# Swap by swap: a minibinder against a Bacillales disulfide bond formation protein

The target is a disulfide bond formation protein from Bacillales.

Target sequence: MRAKWLWMTAVGSLLITVLTAWGWAAASSQDSKIVYVFSDSCGYCQTFRPTLETVLQEYPQTSVERLDIREERDLKEALRLGAEATPTIFVVRDGTVMDKLEGDVAEAVLRSFFQKKS

Starting binder sequence: GAVEDFLRRFRRRRGGRPPLSEETLRDYRQIARLMLDAAERDPRAALPTLEEFARLFARSNPSPDHQEFIRFLYLDVRAAVLQ

Every structure and effect on binding below is a computed prediction, presumably a reasonable guess, and none has been measured.

## Arg41Asn + Glu52Val + Arg59Tyr + Asn61Leu

In the starting binder, Arg41 and Arg59 form salt bridges with target Glu72 and Glu102, Glu52 rests against target Leu79, and loop residue Asn61 meets target Gly43 and Tyr44. With all four swapped, predicted engagement of the target wanes sharply.

No reliable bound structure emerges. Losing the salt bridges is a plausible cause, though no swap is isolated. The starting binder remains the parent sequence, the one on which the next design is built.

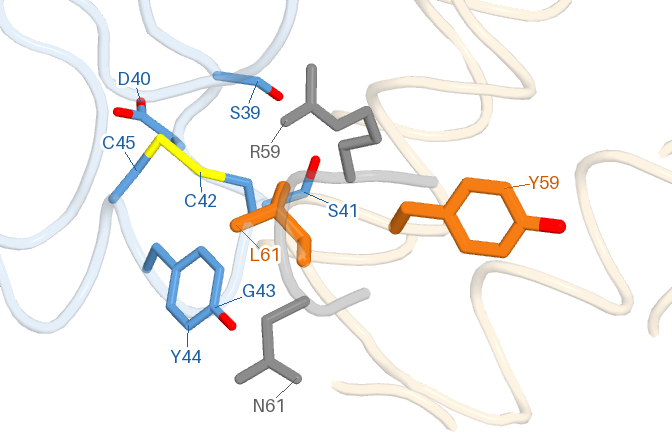
Arg59Tyr and Asn61Leu laid onto the parent's pose beside target Ser39 to Cys45, with old side chains gray, new ones orange and target residues blue. Here and below, any dashes link polar atoms that lie close in one sampled model; the discussion ignores those that don't recur across predictions.

## Ile31Met + Thr49Ile + Ser60Thr

Binder Ile31 touches target Arg70, Thr49 grazes target Leu75, and Ser60 hydrogen-bonds to target Gly43, Tyr44 and Thr86. Should the binder carry these swaps, its predicted affinity falls far below that of the parent sequence, so they are dropped.

The binder's placement becomes uncertain. Ser60 sits in close quarters, where even threonine's extra methyl group may be too much.

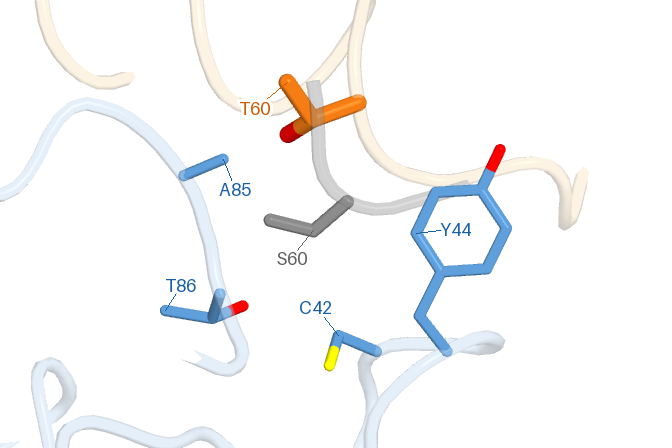
Ser60Thr laid onto the parent's pose among target Cys42, Tyr44, Ala85 and Thr86.

## Gln30Arg + Leu34Ile + Pro48Arg

On binder helix 2, Gln30 hydrogen-bonds to target Arg70 and Glu71, and Leu34 lies against target Arg70 and Glu72. Pro48, on helix 3, has no lasting contact. For target binding, the computed result is a loss relative to the parent sequence, which stays.

Arg30 forms salt bridges with target Asp68 and Glu71 but approaches the positive Arg70. Ile34 only brushes the target, and binder Asp27 stops packing against target Ser41. Looser packing may outweigh the new charge pairs.

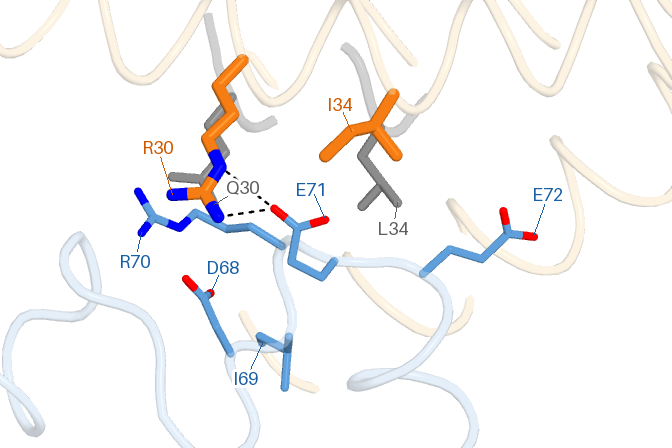
Gln30Arg and Leu34Ile beside target Asp68 to Glu72.

## Phe57Met + Ser60His + His66Leu

Binder Phe57 and His66 both lean on target Ser41, while Ser60 nestles against target Cys42 and Thr86. Modelled engagement by this variant drops steeply, and it is set aside.

There is no trustworthy pose to inspect. Histidine may be too bulky for the serine's site, and the other swaps remove rings from the interface.

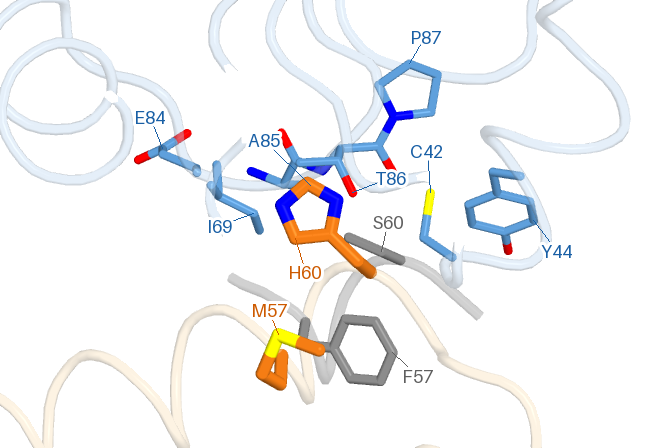
Ser60His and Phe57Met laid onto the parent's pose near target Cys42, Tyr44, Ile69 and Thr86.

## Leu34Ile + Leu36Phe + Pro48Glu + Phe53Tyr

Binder Leu34 contacts target Arg70 and Glu72, and Phe53 covers target Ile69 and Leu75. Leu36 and Pro48 have no stable partner across the interface. With these swaps, affinity is expected to fall a long way, so the parent sequence stands.

Tyr53 keeps the hydrophobic contacts, but Ile34 moves to target Glu71, binder Gln30 lets go of target Arg70, and Asp27 loses its packing with target Ser41. That suggests a disturbed helix 2, without showing which swap is responsible.

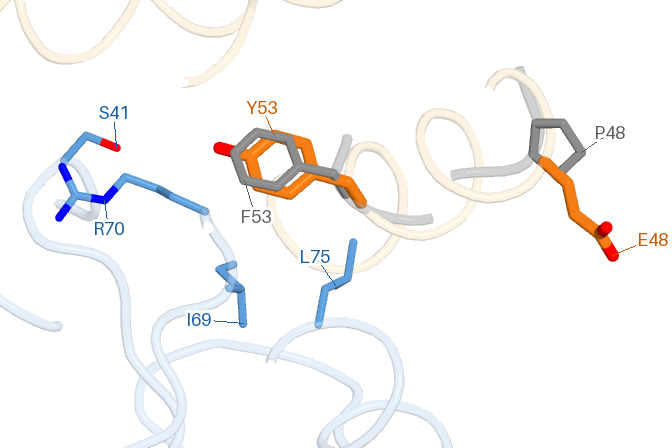
Phe53Tyr and Pro48Glu with target Ser41, Ile69, Arg70 and Leu75.

## Gln30Glu + Phe53Trp + Ser60Met

Binder Gln30 bonds to target Arg70 and Glu71, Phe53 sits on target Ile69 and Leu75, and Ser60 bonds to target Gly43, Tyr44 and Thr86. The predicted result for binding is a large loss against the parent sequence, and nothing is kept.

Glu30 pairs with target Arg70, and Trp53 spreads over target Glu72, Leu75, Lys76 and Leu79. Met60 reaches target Ser39, Ser41, Cys42 and Ile69, but the serine's hydrogen bonds vanish, as does the backbone bond from binder Asn61 to target Gly43. The added packing apparently fails to compensate.

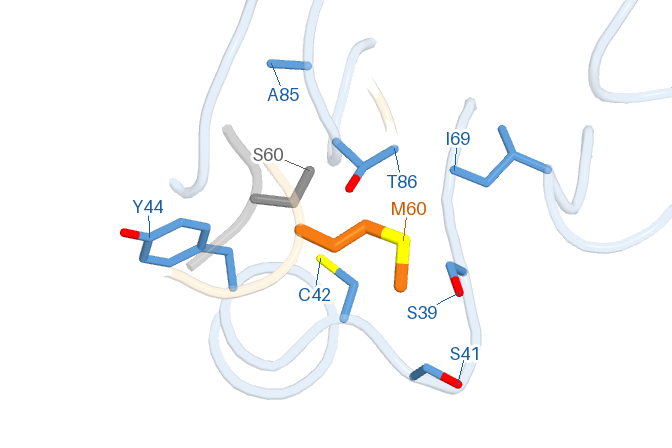
Ser60Met among target Ser39, Ser41, Cys42, Ile69 and Thr86.

## Asp27Asn + Phe57Val + His66Arg

All three binder residues touch target Ser41, and Asp27 also forms a salt bridge with target Arg70. Predicted engagement weakens greatly, leaving the parent sequence in place.

No dependable complex is found. Asparagine lacks the charge for the bridge and valine lacks phenylalanine's reach, so either could contribute.

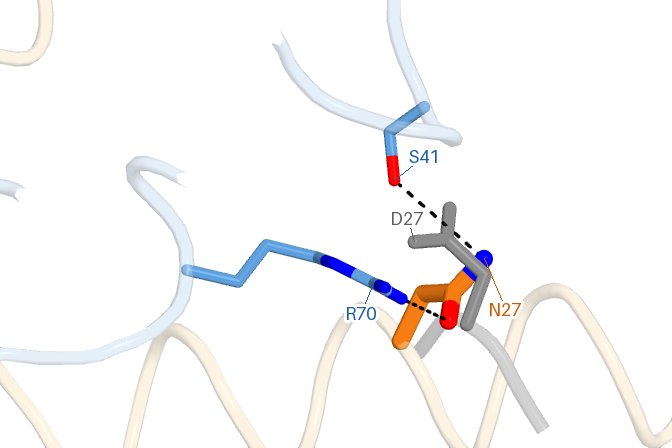
Asp27Asn beside target Ser41 and Arg70.

## Gln30Arg + Glu52Pro + Phe53Tyr + Asp76Glu

Binder Gln30 bonds to target Arg70 and Glu71, Glu52 touches target Leu79, and Phe53 touches target Ile69 and Leu75. Asp76, on helix 4, makes no regular contact. Should the binder carry this set, its predicted affinity rises, and the design becomes the parent sequence.

Arg30 bridges target Asp68 and Glu71 despite the nearby Arg70. Pro52 stays on target Leu79, Tyr53 covers target Leu75 and Leu79, and binder Phe57 shifts from target Ser41 to Ile69. Charge pairing and hydrophobic cover may outweigh the backbone bonds that Ser60 loses to target Gly43 and Tyr44. Gln30Arg and Phe53Tyr each appear in an earlier losing design, so the accompanying swaps evidently matter.

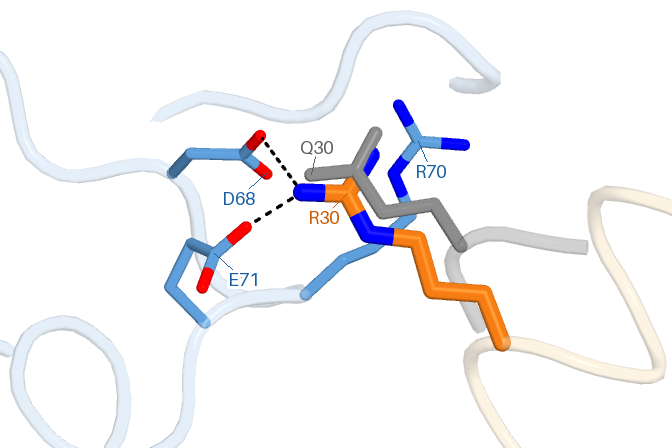
Gln30Arg with target Asp68, Arg70 and Glu71.

## Ile31Val + Leu56Phe + Phe57Gly + Pro62Val

Binder Leu56 sits among target Ile69, Leu79 and Ala83 to Ala85, with Phe57 alongside on target Ile69, Arg70 and Leu75. Ile31 skims target Arg70, and Pro62 meets target Tyr44. Computed binding shows a heavy loss relative to the parent sequence, so the swaps are discarded.

The binder finds no convincing position. Glycine removes a hydrophobic side chain and tends to destabilize helices, which a larger neighbor probably cannot repair.

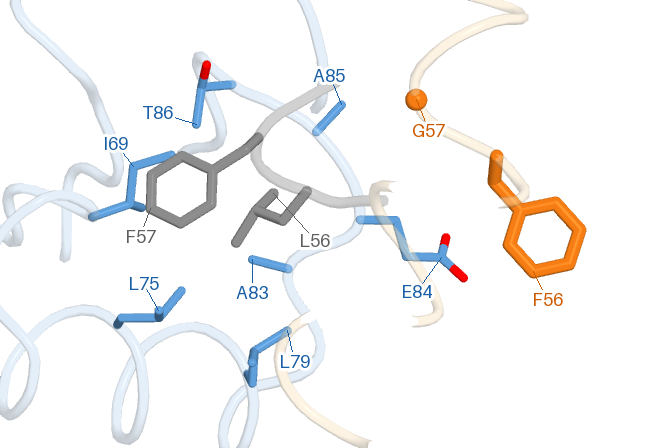
Leu56Phe and Phe57Gly laid onto the parent's pose near target Ile69, Leu75, Leu79 and Ala85.

## Arg30Asn + Phe57Tyr + Arg59Met + Pro62Ile

Binder Arg30 pairs with target Asp68 and Glu71, and Phe57 lies over target Ile69, Arg70 and Leu75. Arg59 and Pro62 touch target Ala85 and Tyr44, respectively. Engagement is predicted to wane severely, and the parent sequence is retained.

The bound arrangement is unresolved. Asparagine cannot replace the salt bridges, and the hydroxyl of Tyr57 may be costly to bury.

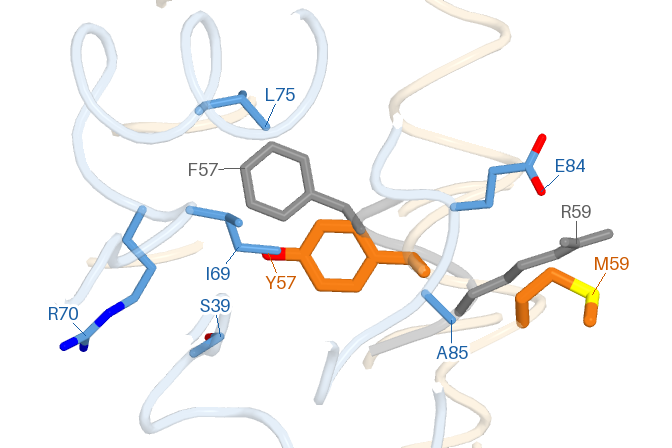
Arg59Met and Phe57Tyr with target Ile69, Arg70, Leu75, Glu84 and Ala85.

## Arg30Leu

This swap changes only binder Arg30, which lies along target Arg70 and bridges Asp68 and Glu71. With leucine there, expected affinity falls sharply, so arginine stays.

Leu30 settles against target Glu72 and Leu75 in a shifted pose. Binder Glu23 and Arg33 gain salt bridges, but Asp27 loses its hydrogen bond to target Ser41, and Arg41 its bridge to target Glu72. Arg30 seems to help hold helix 2 in register.

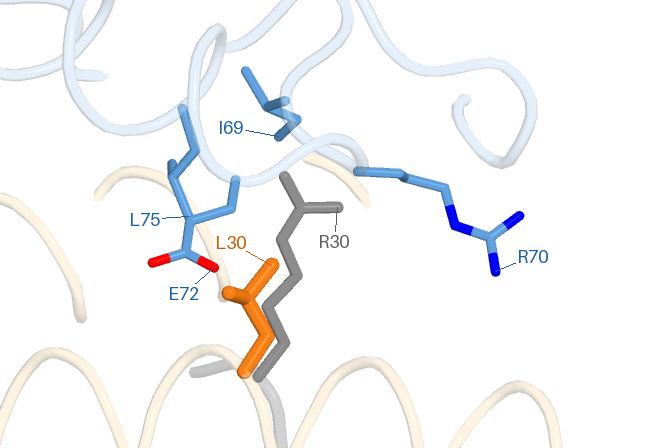
Arg30Leu, with the old binder laid onto the new pose, near target Ile69, Arg70, Glu72 and Leu75.

## Arg30Trp

Here tryptophan replaces the binder arginine that pairs with target Asp68 and Glu71. The modelled result for binding is a large loss against the parent sequence, and the swap is rejected.

No clear pose results. Together with leucine, this suggests that hydrophobic bulk cannot stand in for a flexible positive side chain facing acidic residues.

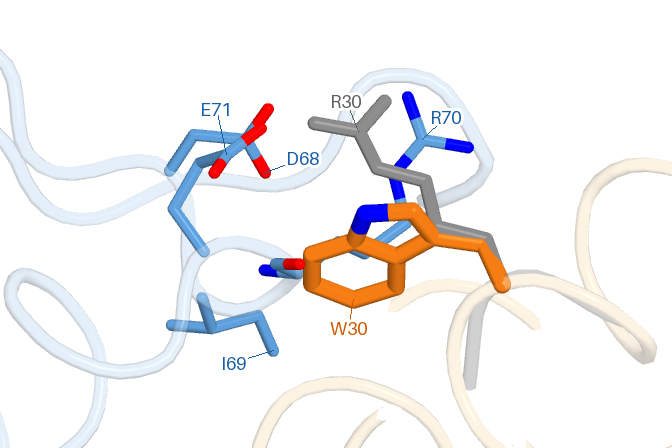
Arg30Trp laid onto the parent's pose beside target Asp68 to Glu71.

## Ile31Tyr + Arg41Ser + Leu56Tyr

Binder Ile31 lightly touches target Arg70, Arg41 pairs with target Glu72 near Lys76, and Leu56 fills the space between target Ile69, Leu79 and Ala85. Predicted engagement fades drastically, and the parent sequence carries on.

The docking is too uncertain to read. Serine removes a possible repulsion from target Lys76 but also the salt bridge, while Tyr56 may overfill the leucine's site.

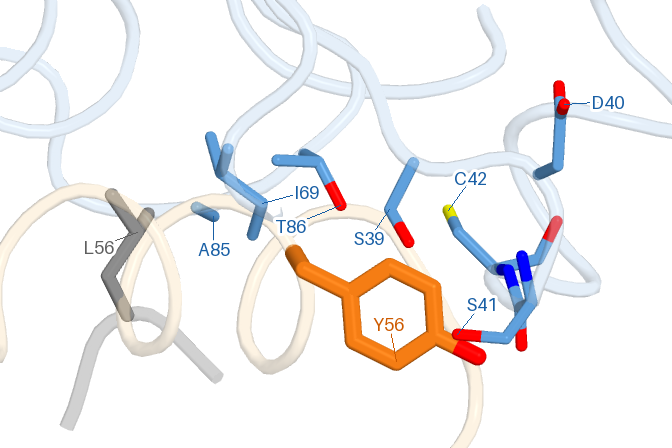
Leu56Tyr laid onto the parent's pose near target Ser39 to Cys42, Ile69, Ala85 and Thr86.

## Ala38Ser + Pro52Ile + Phe57Ala + Pro62Glu

Binder Ala38 just reaches target Glu72, the prolines rest on target Leu79 and Tyr44, and Phe57 covers target Ile69, Arg70 and Leu75. Should the binder take these swaps, its computed affinity plunges, so none goes forward.

The prediction settles on no firm pose. Alanine suits a helix, so if position 57 is responsible, the missing ring is the likelier problem.

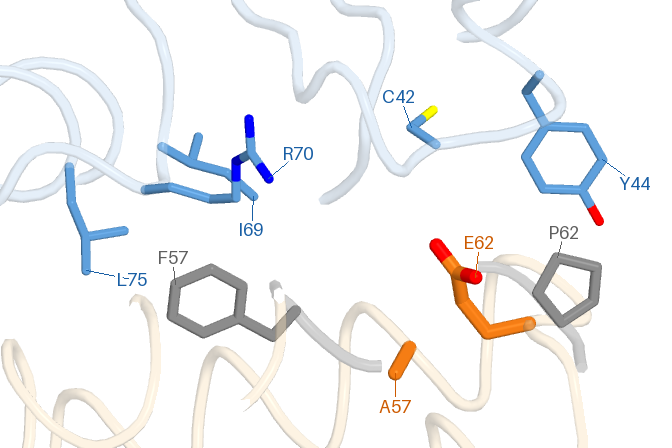
Pro62Glu and Phe57Ala laid onto the parent's pose near target Tyr44, Ile69, Arg70 and Leu75.

## Ile31Arg + Leu56Tyr + Phe57Gln + Ser60Tyr

Binder Ile31 lies at the edge of target Arg70, Leu56 and Phe57 share target Ile69, and Ser60 abuts target Thr86. Predicted binding comes out far below that of the parent sequence, which is kept.

No credible complex forms. Possible causes include a positive charge beside target Arg70, a polar glutamine on hydrophobic surface, and crowding by the tyrosines.

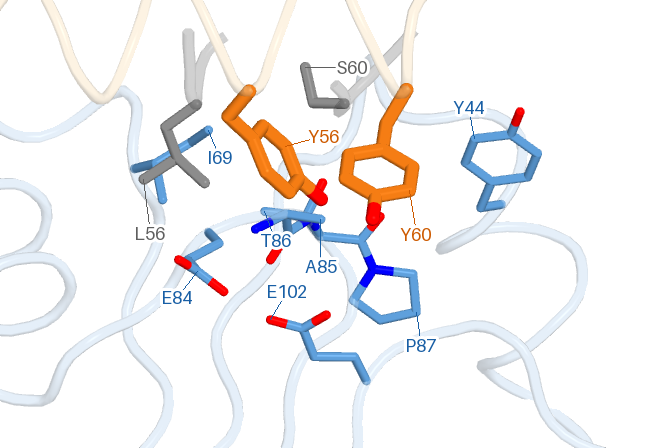
Leu56Tyr and Ser60Tyr laid onto the parent's pose near target Tyr44, Ile69 and Glu84 to Pro87.

## Arg55Lys

Arg55, on binder helix 3, has no persistent target contact, and lysine preserves its charge. Predicted engagement of the target intensifies, making this design the parent sequence.

Lys55 has no persistent contact either. However, binder Tyr53 now touches and hydrogen-bonds to target Glu72, and Leu56 reaches target Leu75. The benefit appears indirect, and the contacts do not reveal how lysine brings it about.

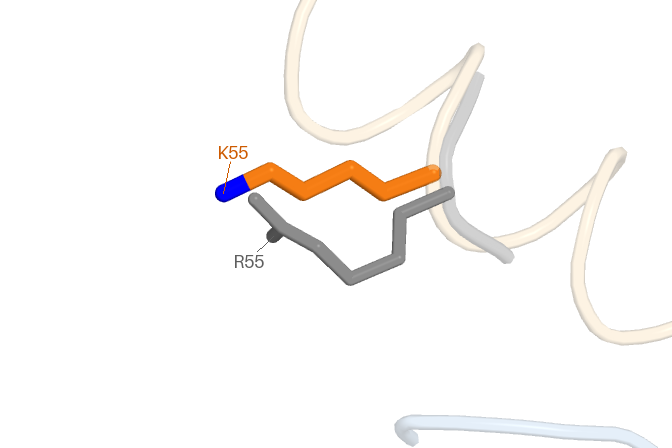
Arg55Lys, with no target residue near enough to be drawn.

## Leu34Ile + Pro62Ser + Val77Ala

Binder Leu34 contacts target Arg70, Glu71, Glu72 and Leu75, Pro62 rests on target Tyr44, and Val77 on helix 4 has no steady partner in the target. With these swaps, affinity is expected to rise, and all three join the parent sequence.

Ile34 keeps target Arg70 and Glu72, while Ser62 only grazes target Tyr44. Binder Ile31 and Phe57 stop packing against target Arg70, but Arg30 gains a hydrogen bond to its backbone. That bond may help, although no single swap can take the credit.

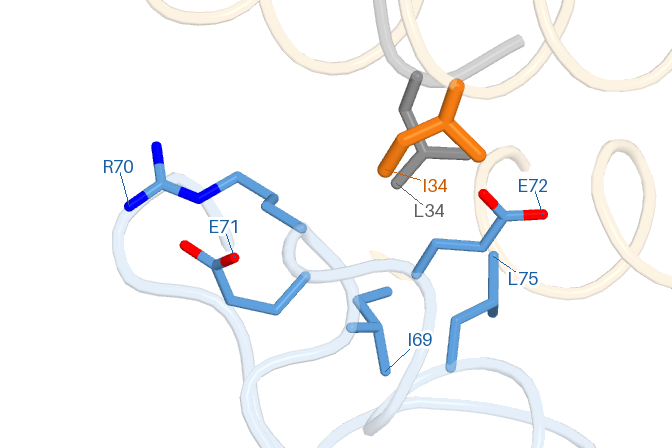
Leu34Ile beside target Ile69 to Glu72 and Leu75.

## Ile34Lys + Leu56Phe + Arg59Lys

Binder Ile34 lies against target Arg70 and Glu72, Leu56 is central to the target patch around Ile69, Leu75 and Leu79, and Arg59 touches target Ala85 and bridges to Glu102. The computed result for binding is a large loss relative to the parent sequence, so the swaps are dropped.

The pose is again unreliable. Phe56 may crowd the patch, Lys34 may repel target Arg70, and the shorter Lys59 may pair less well with target Glu102.

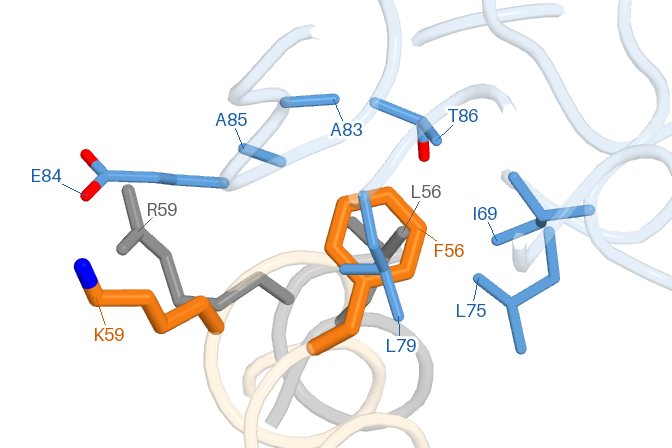
Leu56Phe and Arg59Lys with target Ile69, Leu75, Leu79 and Ala83 to Thr86.

## What this target wants from a binder

The best design carries Gln30Arg + Leu34Ile + Glu52Pro + Phe53Tyr + Arg55Lys + Pro62Ser + Asp76Glu + Val77Ala. It is predicted to bind far better than the start, with a confidently modelled interface.

Final binder sequence: GAVEDFLRRFRRRRGGRPPLSEETLRDYRRIARIMLDAAERDPRAALPTLEPYAKLFARSNSSPDHQEFIRFLYLEARAAVLQ

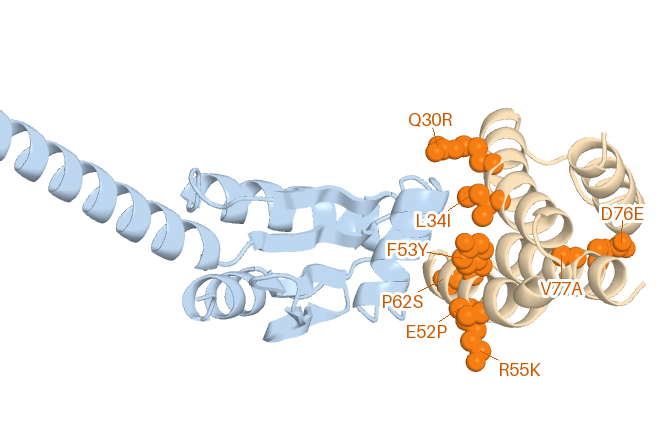
The whole final complex, with the target pale blue, the binder pale orange and side chains that differ from the start as orange spheres.

On binder helix 2, the predictions favor matched charges: Asp27 for target Arg70, Arg30 for target Asp68 and Glu71, and Arg41 for target Glu72, with Ile34 packing between them. The evidence is cleanest for Arg30, where leucine or tryptophan alone causes a large predicted loss.

On helix 3, they favor hydrophobic cover of target Ile69, Leu75 and Leu79 by Pro52, Tyr53, Leu56 and Phe57, with the tyrosine also bonding to target Glu72. Nearby, a small Ser60 fits against target Thr86, Arg59 pairs with target Glu102, and loop residue Asn61 bonds to the backbone of target Ser41. Lysine is preferred to arginine at binder position 55, despite making no steady contact.

The predictions argue against aromatic rings at binder position 56, replacing Phe57, enlarging Ser60, and giving up the salt bridges. Apart from Arg30, these warnings all come from designs with several swaps, so they are patterns whose individual causes remain untested.